Interviewer: An asparagine sits among the greasy helical side chains of this site, on a chemotaxis protein from Pseudomonas. The target sequence is: MKVSLSVAGLARSNESEKNSDIGESDLSATIRQLLKLIRELKAQLAEKMAELQALMAQQGLDAETRQMRAQALQTEVGSLSGALSSANAQLVKVIREEGLSAEQSASIASLM

The starting binder is an antibody Fv: VH: EVQLVQSGPEVKKPGASIKVSCRASGYEFTGYLITWVRQAPGQGLEWMGWIADFRGDTNSAQKFQGRVTMTTDTSTSTAYMEVRSLRSDDTAVYYCARTPFIIGMPLSIDYWGQGTLVTVSS VL: DIVMTQSPLSLPVTLGQPASISCRSSRGPRRIFGQFLLNWFQQRPGQSPRRLIHNVFMRDSGVPDRFSGSGSRTDFTLKISRVEAEDVGVYYCMQSDKAPATFGQGTKVEIK

This is the structural model for those sequences.
């Protein structure tokens, strides 16, 4: 079964360039997909946490506006944290189900 | 509800060993670390190390390496921490605590056991 | 090892007044996300510690909204907007960015 590249497929190819170390690993496709997802979630979470930090440091902002914006950011942070926990739990499950060696497990830790 | 129930208090002589148990319930045991923290009387909290049930790997503070052993029993959702060659300055309350993690990155302790007082005296 | 320094170590407060506890790490974060691996615990007399704040800003479920966390890089603060009698205890910050995880010395909050 052969699949032609589409615009969505080309976008996915560009994504894997920044994850080339994962793509070149000897890990299963399922684990590689989970590692890429975890990296993206960590990056998005770090970005939202930095936004929240900047908001809390902003001077001249009225308390009501600060509270409303902070609450929205905290909701986003909570959602990203939940997704990250779920992805990590799935990775733990797959590692155990695949019976990975100590060397493969160390490889996963280094790629995180 | 998440619970960590520890074994009861113990009195030991210098040179003996102690093995503290920590029985977990209310969550998927293999998906979290168990962290061990101690608190000497009137003192602050001291991180000892953690164990990951899913692979059995551990990380411990250098001062405890060589005389602390951490293990788990997945079938009973129980973690154990053994301190060998006890000294009087090992007298403390020993806590187990649940720690969420991303592989390669332990996060923060979120739930604590009730603590186990271990008294080391001659 | 990263040293976490709390200030003050003893904090007598009047009921209904604000309280502020500082926590400073001896090193900056090793990575961008590491600055968010800072947490606050409360230990009431005779009890086990309990987490109040995780990830610098995020209040745990069931923690009253009079508790708030702030800070960045090496400097972090726990604030209690209006101290209540149940807030008596020792407060600890903890970093988990670099092993071994380390606690601050604790800040004892008392009603004067």
């Amino acid at each position: 079964m052969k699949v032609s590249l589409s615009v969505a497929g080309l976008a996915r190819s560009n994504e894997s360039e920044k994850n080339s170390d994962i793509g070149e690993s000897d890990l299963s496709a399922t684990i590689r997909q989970l590692l890429k997802l975890i990296r993206e979630l960590k990056a998005q979470l770090a970005e939202k946490m930095a936004e929240l930090q900047a908001l809390m440091a902003q001077q001249g902002l009225d308390a009501e506006t600060r509270q409303m914006r902070a609450q929205a950011l905290q909701t986003e942070v909570g959602s990203l944290s939940g997704a990250l926990s779920s992805a990590n739990a799935q990775l733990v499950k797959v590692i155990r189900e695949e019976g990975l060696s100590a060397e493969q497990s160390a490889s996963i830790a280094s790629l995180m | 509800e998440v619970q960590l129930v520890q074994s009861g208090p113990e009195v030991k002589k210098p040179g003996a060993s102690i093995k503290v148990s920590c029985r977990a319930s209310g969550y998927e045991f293999t998906g979290y670390l168990i962290t061990w923290v101690r608190q000497a009387p009137g003192q602050g909290l001291e991180w000892m190390g953690w164990i990951a049930d899913f692979r059995g790997d551990t990380n411990s503070a250098q001062k405890f390496q060589g005389r602390v052993t951490m293990t788990t029993d997945t079938s009973t959702s129980t973690a154990y921490m053994e301190v060998r060659s006890l000294r009087s300055d090992d007298t403390a309350v020993y806590y187990c605590a649940r720690t969420p993690f991303i592989i390669g990155m332990p996060l923060s302790i979120d739930y604590w056991g009730q603590g186990t007082l271990v008294t080391v005296s001659s | 090892d990263i040293v976490m320094t709390q200030s003050p170590l003893s904090l007598p407060v009047t009921l209904g007044q604000p309280a502020s506890i500082s926590c400073r790490s001896s090193r900056g974060p090793r990575r961008i996300f590491g600055q968010f691996l800072l947490n606050w615990f409360q230990q009431r007399p005779g009890q086990s510690p309990r987490r109040l704040i995780h990830n610098v800003f995020m209040r745990d479920s069931g923690v009253p909204d009079r508790f708030s966390g702030s800070g960045s890089r090496t400097d972090f603060t726990l604030k209690i907007s209006r101290v209540e009698a149940e807030d008596v205890g020792v407060y600890y910050c903890m970093q988990s960015d670099k092993a071994p995880a380390t606690f601050g010395q604790g800040t004892k909050v008392e009603i004067k």

How do they meet?

Designer: That asparagine, target N88, hydrogen bonds to the backbone of CDR-H3. Around it, VH covers target L84, L91 and V92, while VL lies against the helix running through L45, M49 and Q53. Binder residues carry a VH or VL label, and numbering is sequential along each chain, not by an antibody scheme. All structures and binding changes here are computational predictions, not observations.

Interviewer: What happens with VH F101->L?

Designer: This CDR-H3 phenylalanine rests on target V92, and its backbone bonds to N88. Leucine is predicted to be very harmful, and the variant cannot be placed reliably on the target. Since leucine is also hydrophobic, the ring's size or flat shape probably matters.

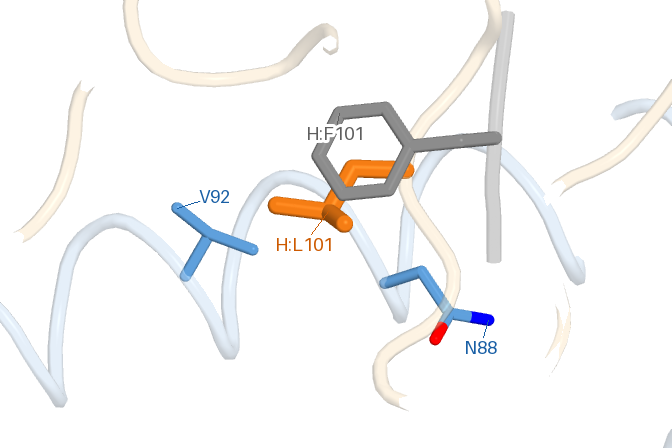
VH F101->L beside target N88 and V92, with the old side chain gray, the new one orange and target residues blue. Only one of the repeated predictions is pictured each time, with dashes for its possible hydrogen bonds; only those that persist from model to model count as bonds in the text.

Interviewer: And VH F101->R?

Designer: Replacing the same ring on target V92 with arginine is predicted to be very harmful too. No dependable binding arrangement emerges. A flexible, charged chain is presumably a poor substitute against valine, and the starting design remains the incumbent.

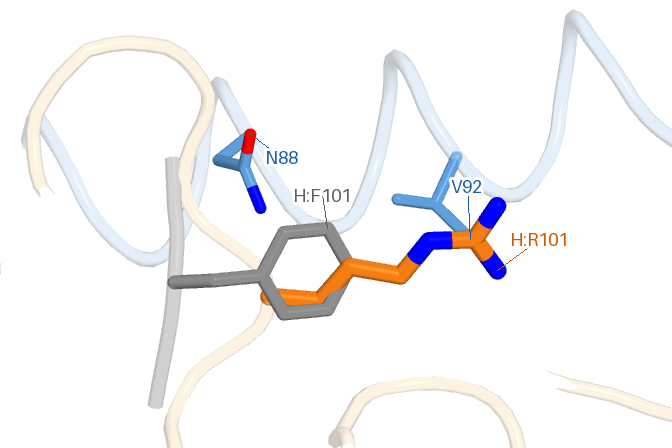
VH F101->R, laid onto the earlier design's pose, with target N88 and V92.

Interviewer: What about VL N55->Y?

Designer: The asparagine, in CDR-L2, lies against target M49. The mutation is predicted to be helpful, and this variant becomes the incumbent. The tyrosine only grazes target S81. Elsewhere, VH D53 gains a salt bridge to target R96, while VL F36 leaves target M49 and VL S72 leaves target Q53. The Fv may settle differently, but the tyrosine's own contacts don't explain the gain.

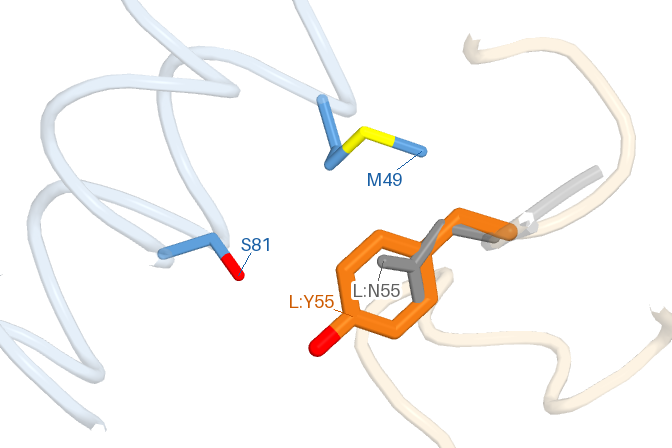
VL N55->Y with target M49 and S81.

Interviewer: How does VL F33->D fare?

Designer: That CDR-L1 ring covers target L45 and A46. Aspartate is predicted to be harmful, so it is dropped. It keeps just a faint touch on target A46, and a short, charged group likely covers this nonpolar patch poorly.

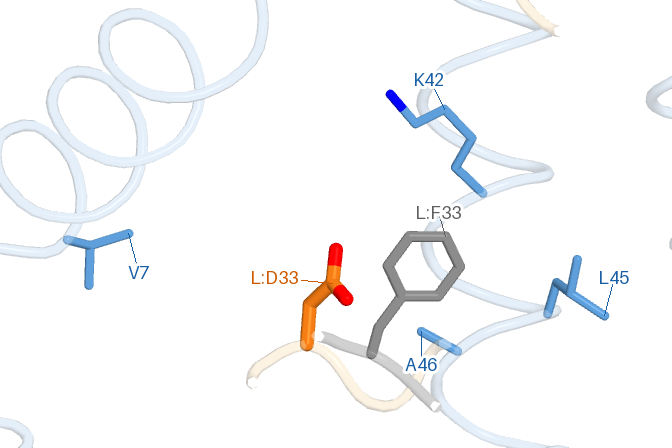
VL F33->D with target K42, L45 and A46.

Interviewer: Take VL G34->L + VL Y55->K + VL F57->P.

Designer: In the incumbent, these residues only brush target Q53, S81 and Q74, respectively. Together the mutations are predicted to be very harmful, leaving no trustworthy placement, and none is kept. Losing a glycine or adding a proline could distort the loops, but the blame can't be assigned to any one mutation.

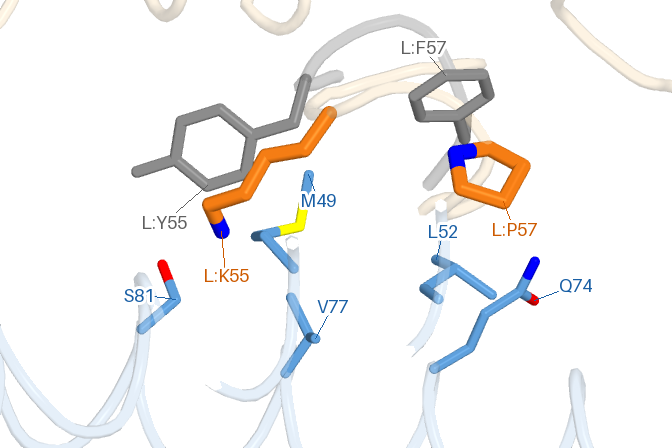
VL Y55->K + VL F57->P, laid onto the earlier design's pose, with target M49, L52, Q74, V77 and S81.

Interviewer: What of VH T30->L + VH I102->N + VL F33->I?

Designer: VH T30, in CDR-H1, hydrogen bonds to target R96. VH I102, in CDR-H3, sits on target L84 and M112, and VL F33 covers target L45 and A46. The combination is predicted to be very harmful, and the incumbent stands.

The leucine touches target R96 without a hydrogen bond, and the VH D53 salt bridge disappears. The asparagine trades its hydrophobic partners for target N88. VL I33 keeps the old contacts, and VL F36 even gains target M49, A50 and Q53. The VH losses are plausible causes, though neither is isolated.

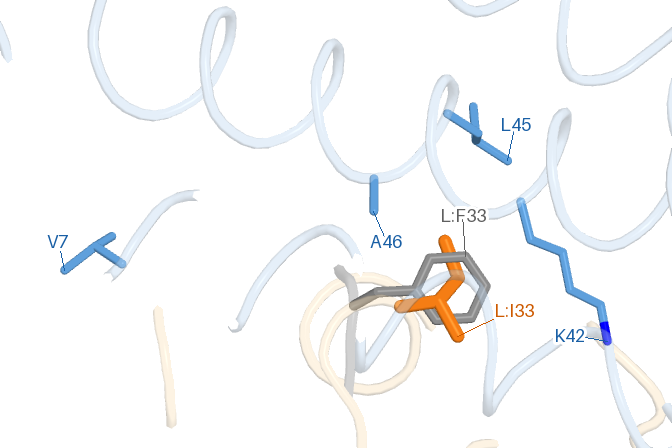
VL F33->I with target K42, L45 and A46.

Interviewer: And VH F54->Y?

Designer: This CDR-H2 ring leans on target V92. Adding a hydroxyl is predicted to be helpful, so it joins VL Y55 in the incumbent. The tyrosine keeps the same contact. Its polar tip may suit the surroundings near target R96, but no new bond accounts for the improvement.

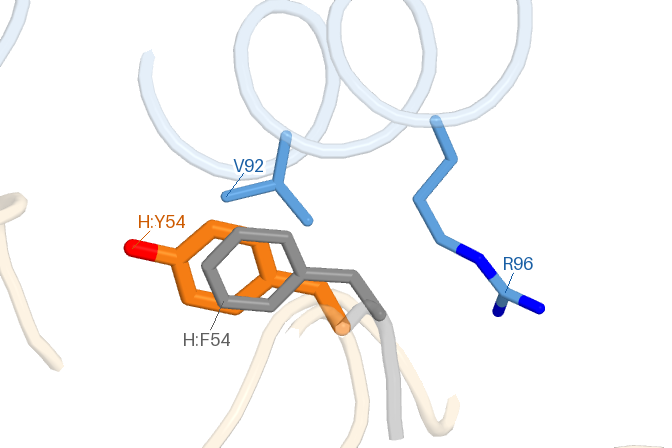
VH F54->Y with target V92 and R96.

Interviewer: What does VH I102->L do?

Designer: The isoleucine now touches target K42, L84 and M112. Leucine is predicted to be harmless, with no real gain, so isoleucine stays. The variant retains those partners and adds target N88, suggesting that either branching pattern fits.

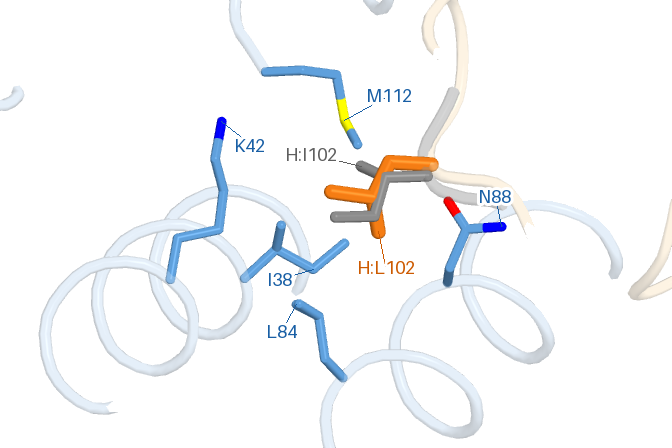
VH I102->L with target I38, K42, L84, N88 and M112.

Interviewer: Consider VH E28->D + VH G31->T + VL F33->W.

Designer: In CDR-H1, VH E28 has no lasting contact, and VH G31 skims target N88 and A89. VL F33 lies against target K42, L45, A46 and L84. This set is predicted to be helpful, and all three mutations enter the incumbent.

The aspartate forms a salt bridge with target K93, and the threonine rests on A89. The tryptophan hydrogen bonds to the backbone of target K42 and covers K42, L45, M49 and L84. An indole offers both a broad face and an NH donor, which may suit that spot. Other contacts shift: VH I103 reaches target I108, for instance, while VH D53 loses its salt bridge. Any of the three mutations could be contributing.

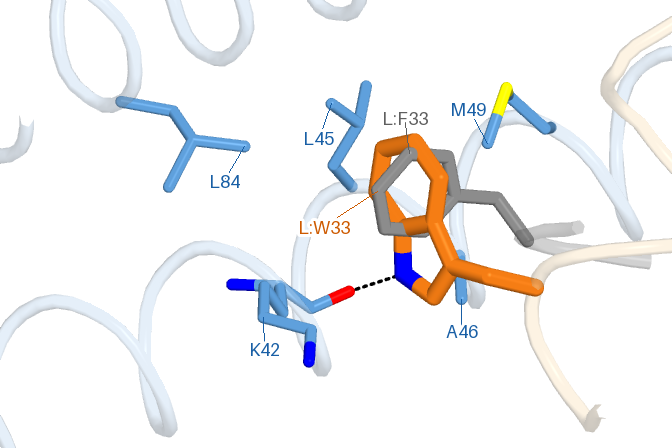
VL F33->W with target K42, L45, A46, M49 and L84.

Interviewer: How about VL K98->P?

Designer: This CDR-L3 lysine makes no consistent contact with the target. Proline is predicted to be harmful and is not adopted. It makes none either, but VL W33 loses its hydrogen bond, VL F36 leaves target M49, and VH I102 exchanges target K42 for N88. Proline may reshape its loop and disturb the neighbours that do touch the target.

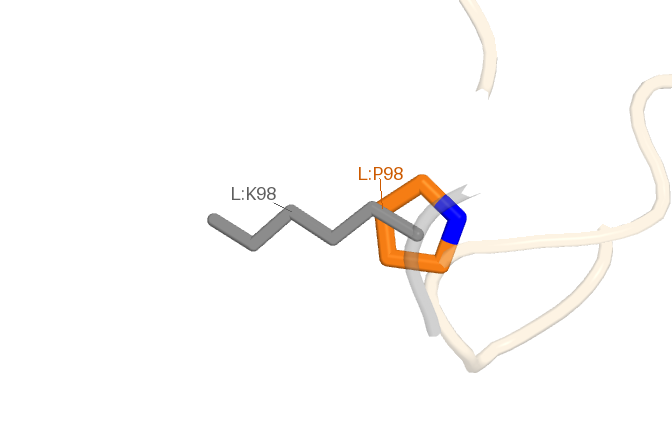
VL K98->P, with no target residue close enough to be drawn.

Interviewer: What does VH I102->L do in this newer incumbent?

Designer: The isoleucine still meets target K42, L84 and M112. Again leucine is predicted to be harmless, and the incumbent is unchanged. It exchanges target M112 for N88, while VL W33 loses its hydrogen bond and VL F36 loses some packing. So losing that bond probably doesn't explain the proline result by itself.

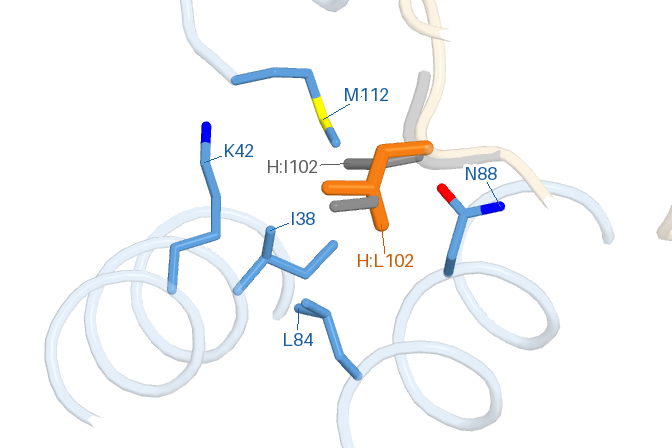
VH I102->L among target I38, K42, L84, N88 and M112.

Interviewer: And VH G104->E?

Designer: This CDR-H3 glycine has no stable partner on the target. Glutamate is predicted to be harmless, leaving things about level, and isn't carried forward. It reaches target A109 while VH I103 loses target I108, so the gain and loss may cancel.

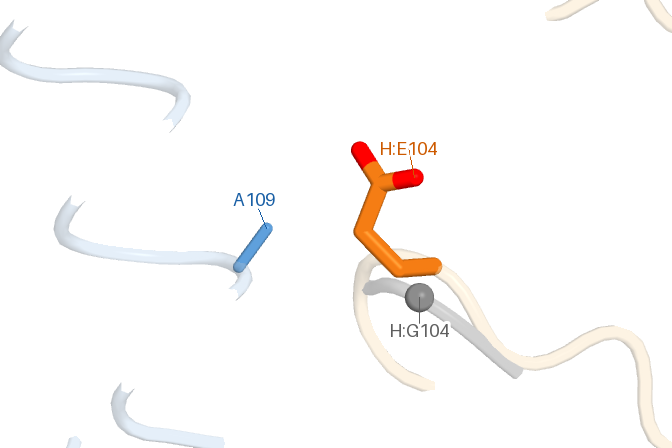
VH G104->E with target A109.

Interviewer: What about VL F57->H?

Designer: The CDR-L2 phenylalanine now lies across target L52, Q53 and M56. Histidine is predicted to be harmless but no improvement, so phenylalanine remains. The same contacts persist, suggesting that a smaller, more polar ring can do this job.

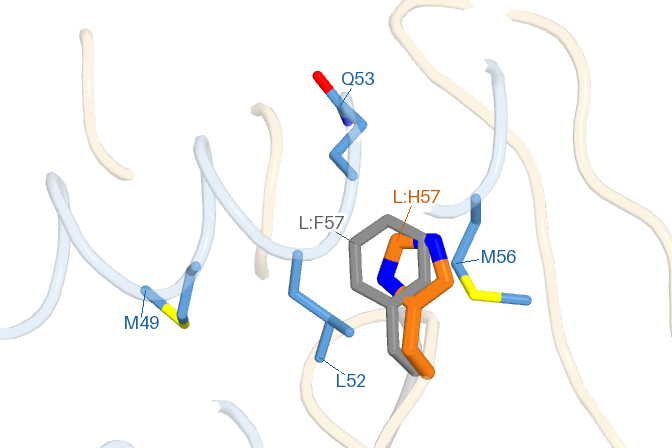
VL F57->H with target M49, L52, Q53 and M56.

Interviewer: How does VH I102->V compare?

Designer: It shortens the side chain that touches target K42, L84 and M112. The trim is predicted to be harmless, without displacing the incumbent. Valine holds only target L84. Every tolerated residue here shares that contact, so it may be the one that counts.

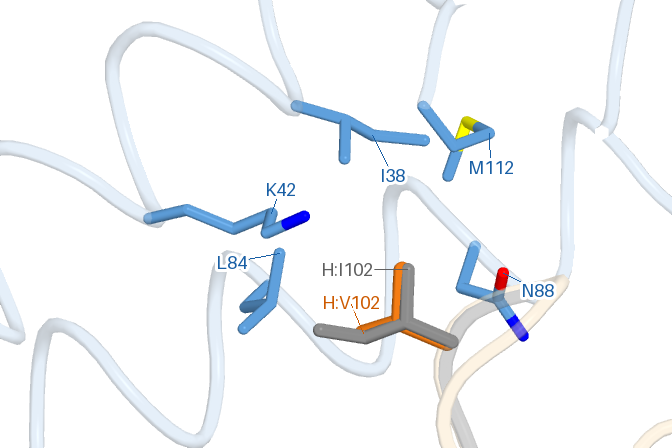
VH I102->V with target I38, K42, L84, N88 and M112.

Interviewer: What happens with VH F101->D?

Designer: The phenylalanine still rests on target V92, with its backbone bonded to N88. Aspartate is predicted to be very harmful and is discarded. The backbone bond survives, but this residue no longer covers target V92. Among other shifts, VH Y54 and VH R55 lose their packing on target R96 and S105. Taken with leucine and arginine, this suggests that the position needs its aromatic ring.

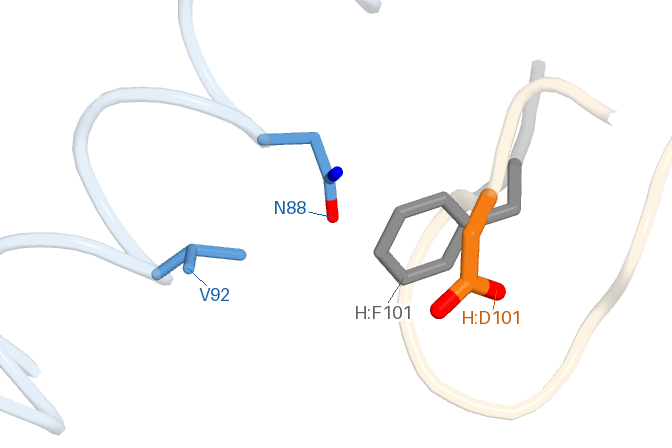
VH F101->D with target N88 and V92.

Interviewer: And VL W33->Y + VL F36->R + VL Y55->F?

Designer: VL W33 bonds to the target K42 backbone and covers K42, L45, M49 and L84. VL F36, also in CDR-L1, touches target A46, M49 and A50, and VL Y55 now meets target L45 and M49. The variant is predicted to be harmful, so the incumbent holds.

VL Y33 lacks the hydrogen bond and the target M49 contact, VL R36 finds no steady partner, and VL F55 keeps only target M49. The backbone bond from framework VL G71 to target Q53 also goes. Thinner coverage of this nonpolar stretch is a likely cause, though the mutations can't be judged separately.

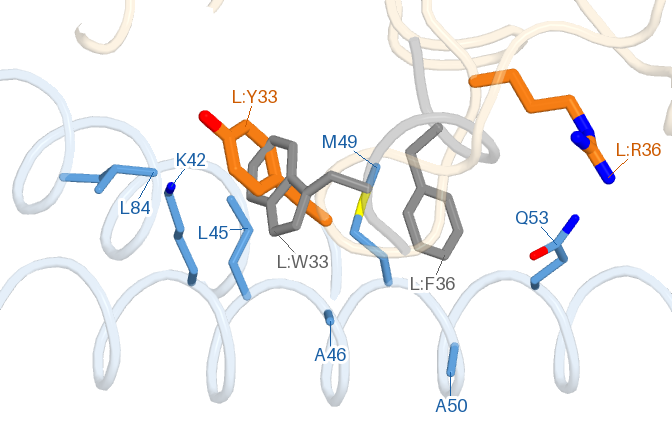
VL W33->Y + VL F36->R with target K42, L45, A46, M49, A50, Q53 and L84.

Interviewer: What about VH G104->S?

Designer: The glycine again starts without a firm contact. Serine is predicted to be harmless, making little difference, and glycine is retained. The serine touches target A109, but VH I103 gives up that residue and VL Y55 leaves target L45. As with glutamate, the side chain seems merely to redistribute packing.

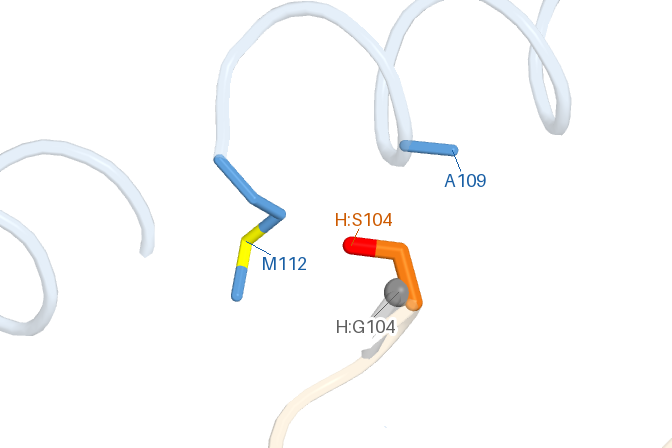
VH G104->S with target A109 and M112.

Interviewer: Which design comes out best overall?

Designer: It is VH E28->D + VH G31->T + VH F54->Y + VL F33->W + VL N55->Y, predicted to be far better than the start, with a confidently modelled interface. Its sequence is: VH: EVQLVQSGPEVKKPGASIKVSCRASGYDFTTYLITWVRQAPGQGLEWMGWIADYRGDTNSAQKFQGRVTMTTDTSTSTAYMEVRSLRSDDTAVYYCARTPFIIGMPLSIDYWGQGTLVTVSS VL: DIVMTQSPLSLPVTLGQPASISCRSSRGPRRIWGQFLLNWFQQRPGQSPRRLIHYVFMRDSGVPDRFSGSGSRTDFTLKISRVEAEDVGVYYCMQSDKAPATFGQGTKVEIK

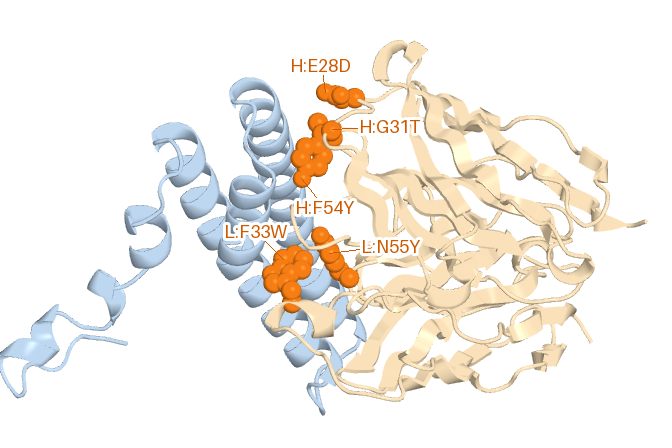
The whole final complex, with the target pale blue, the binder pale orange and side chains that differ from the start as orange spheres.

Interviewer: So what does this target want from a binder?

Designer: The predictions favor phenylalanine at VH 101 against target V92, with the backbones of VH F101 and VH I103 bonded to target N88. They favor tyrosine at VH 54 and VL 55, each supported by a single mutation. Over target L45, A46 and M49 they favor aromatic cover, supplied in the best design by VL W33, VL F36 and VL Y55. The tryptophan, VH D28 facing target K93, and VH T31 on target A89 are supported only as a group.

There is room for isoleucine, leucine or valine at VH 102 on target L84, for glutamate or serine at VH 104, and for histidine at VL 57. The predictions argue against giving up the ring at VH 101, putting aspartate at VL 33, or placing proline at VL 98, even though that position makes no steady contact with the target.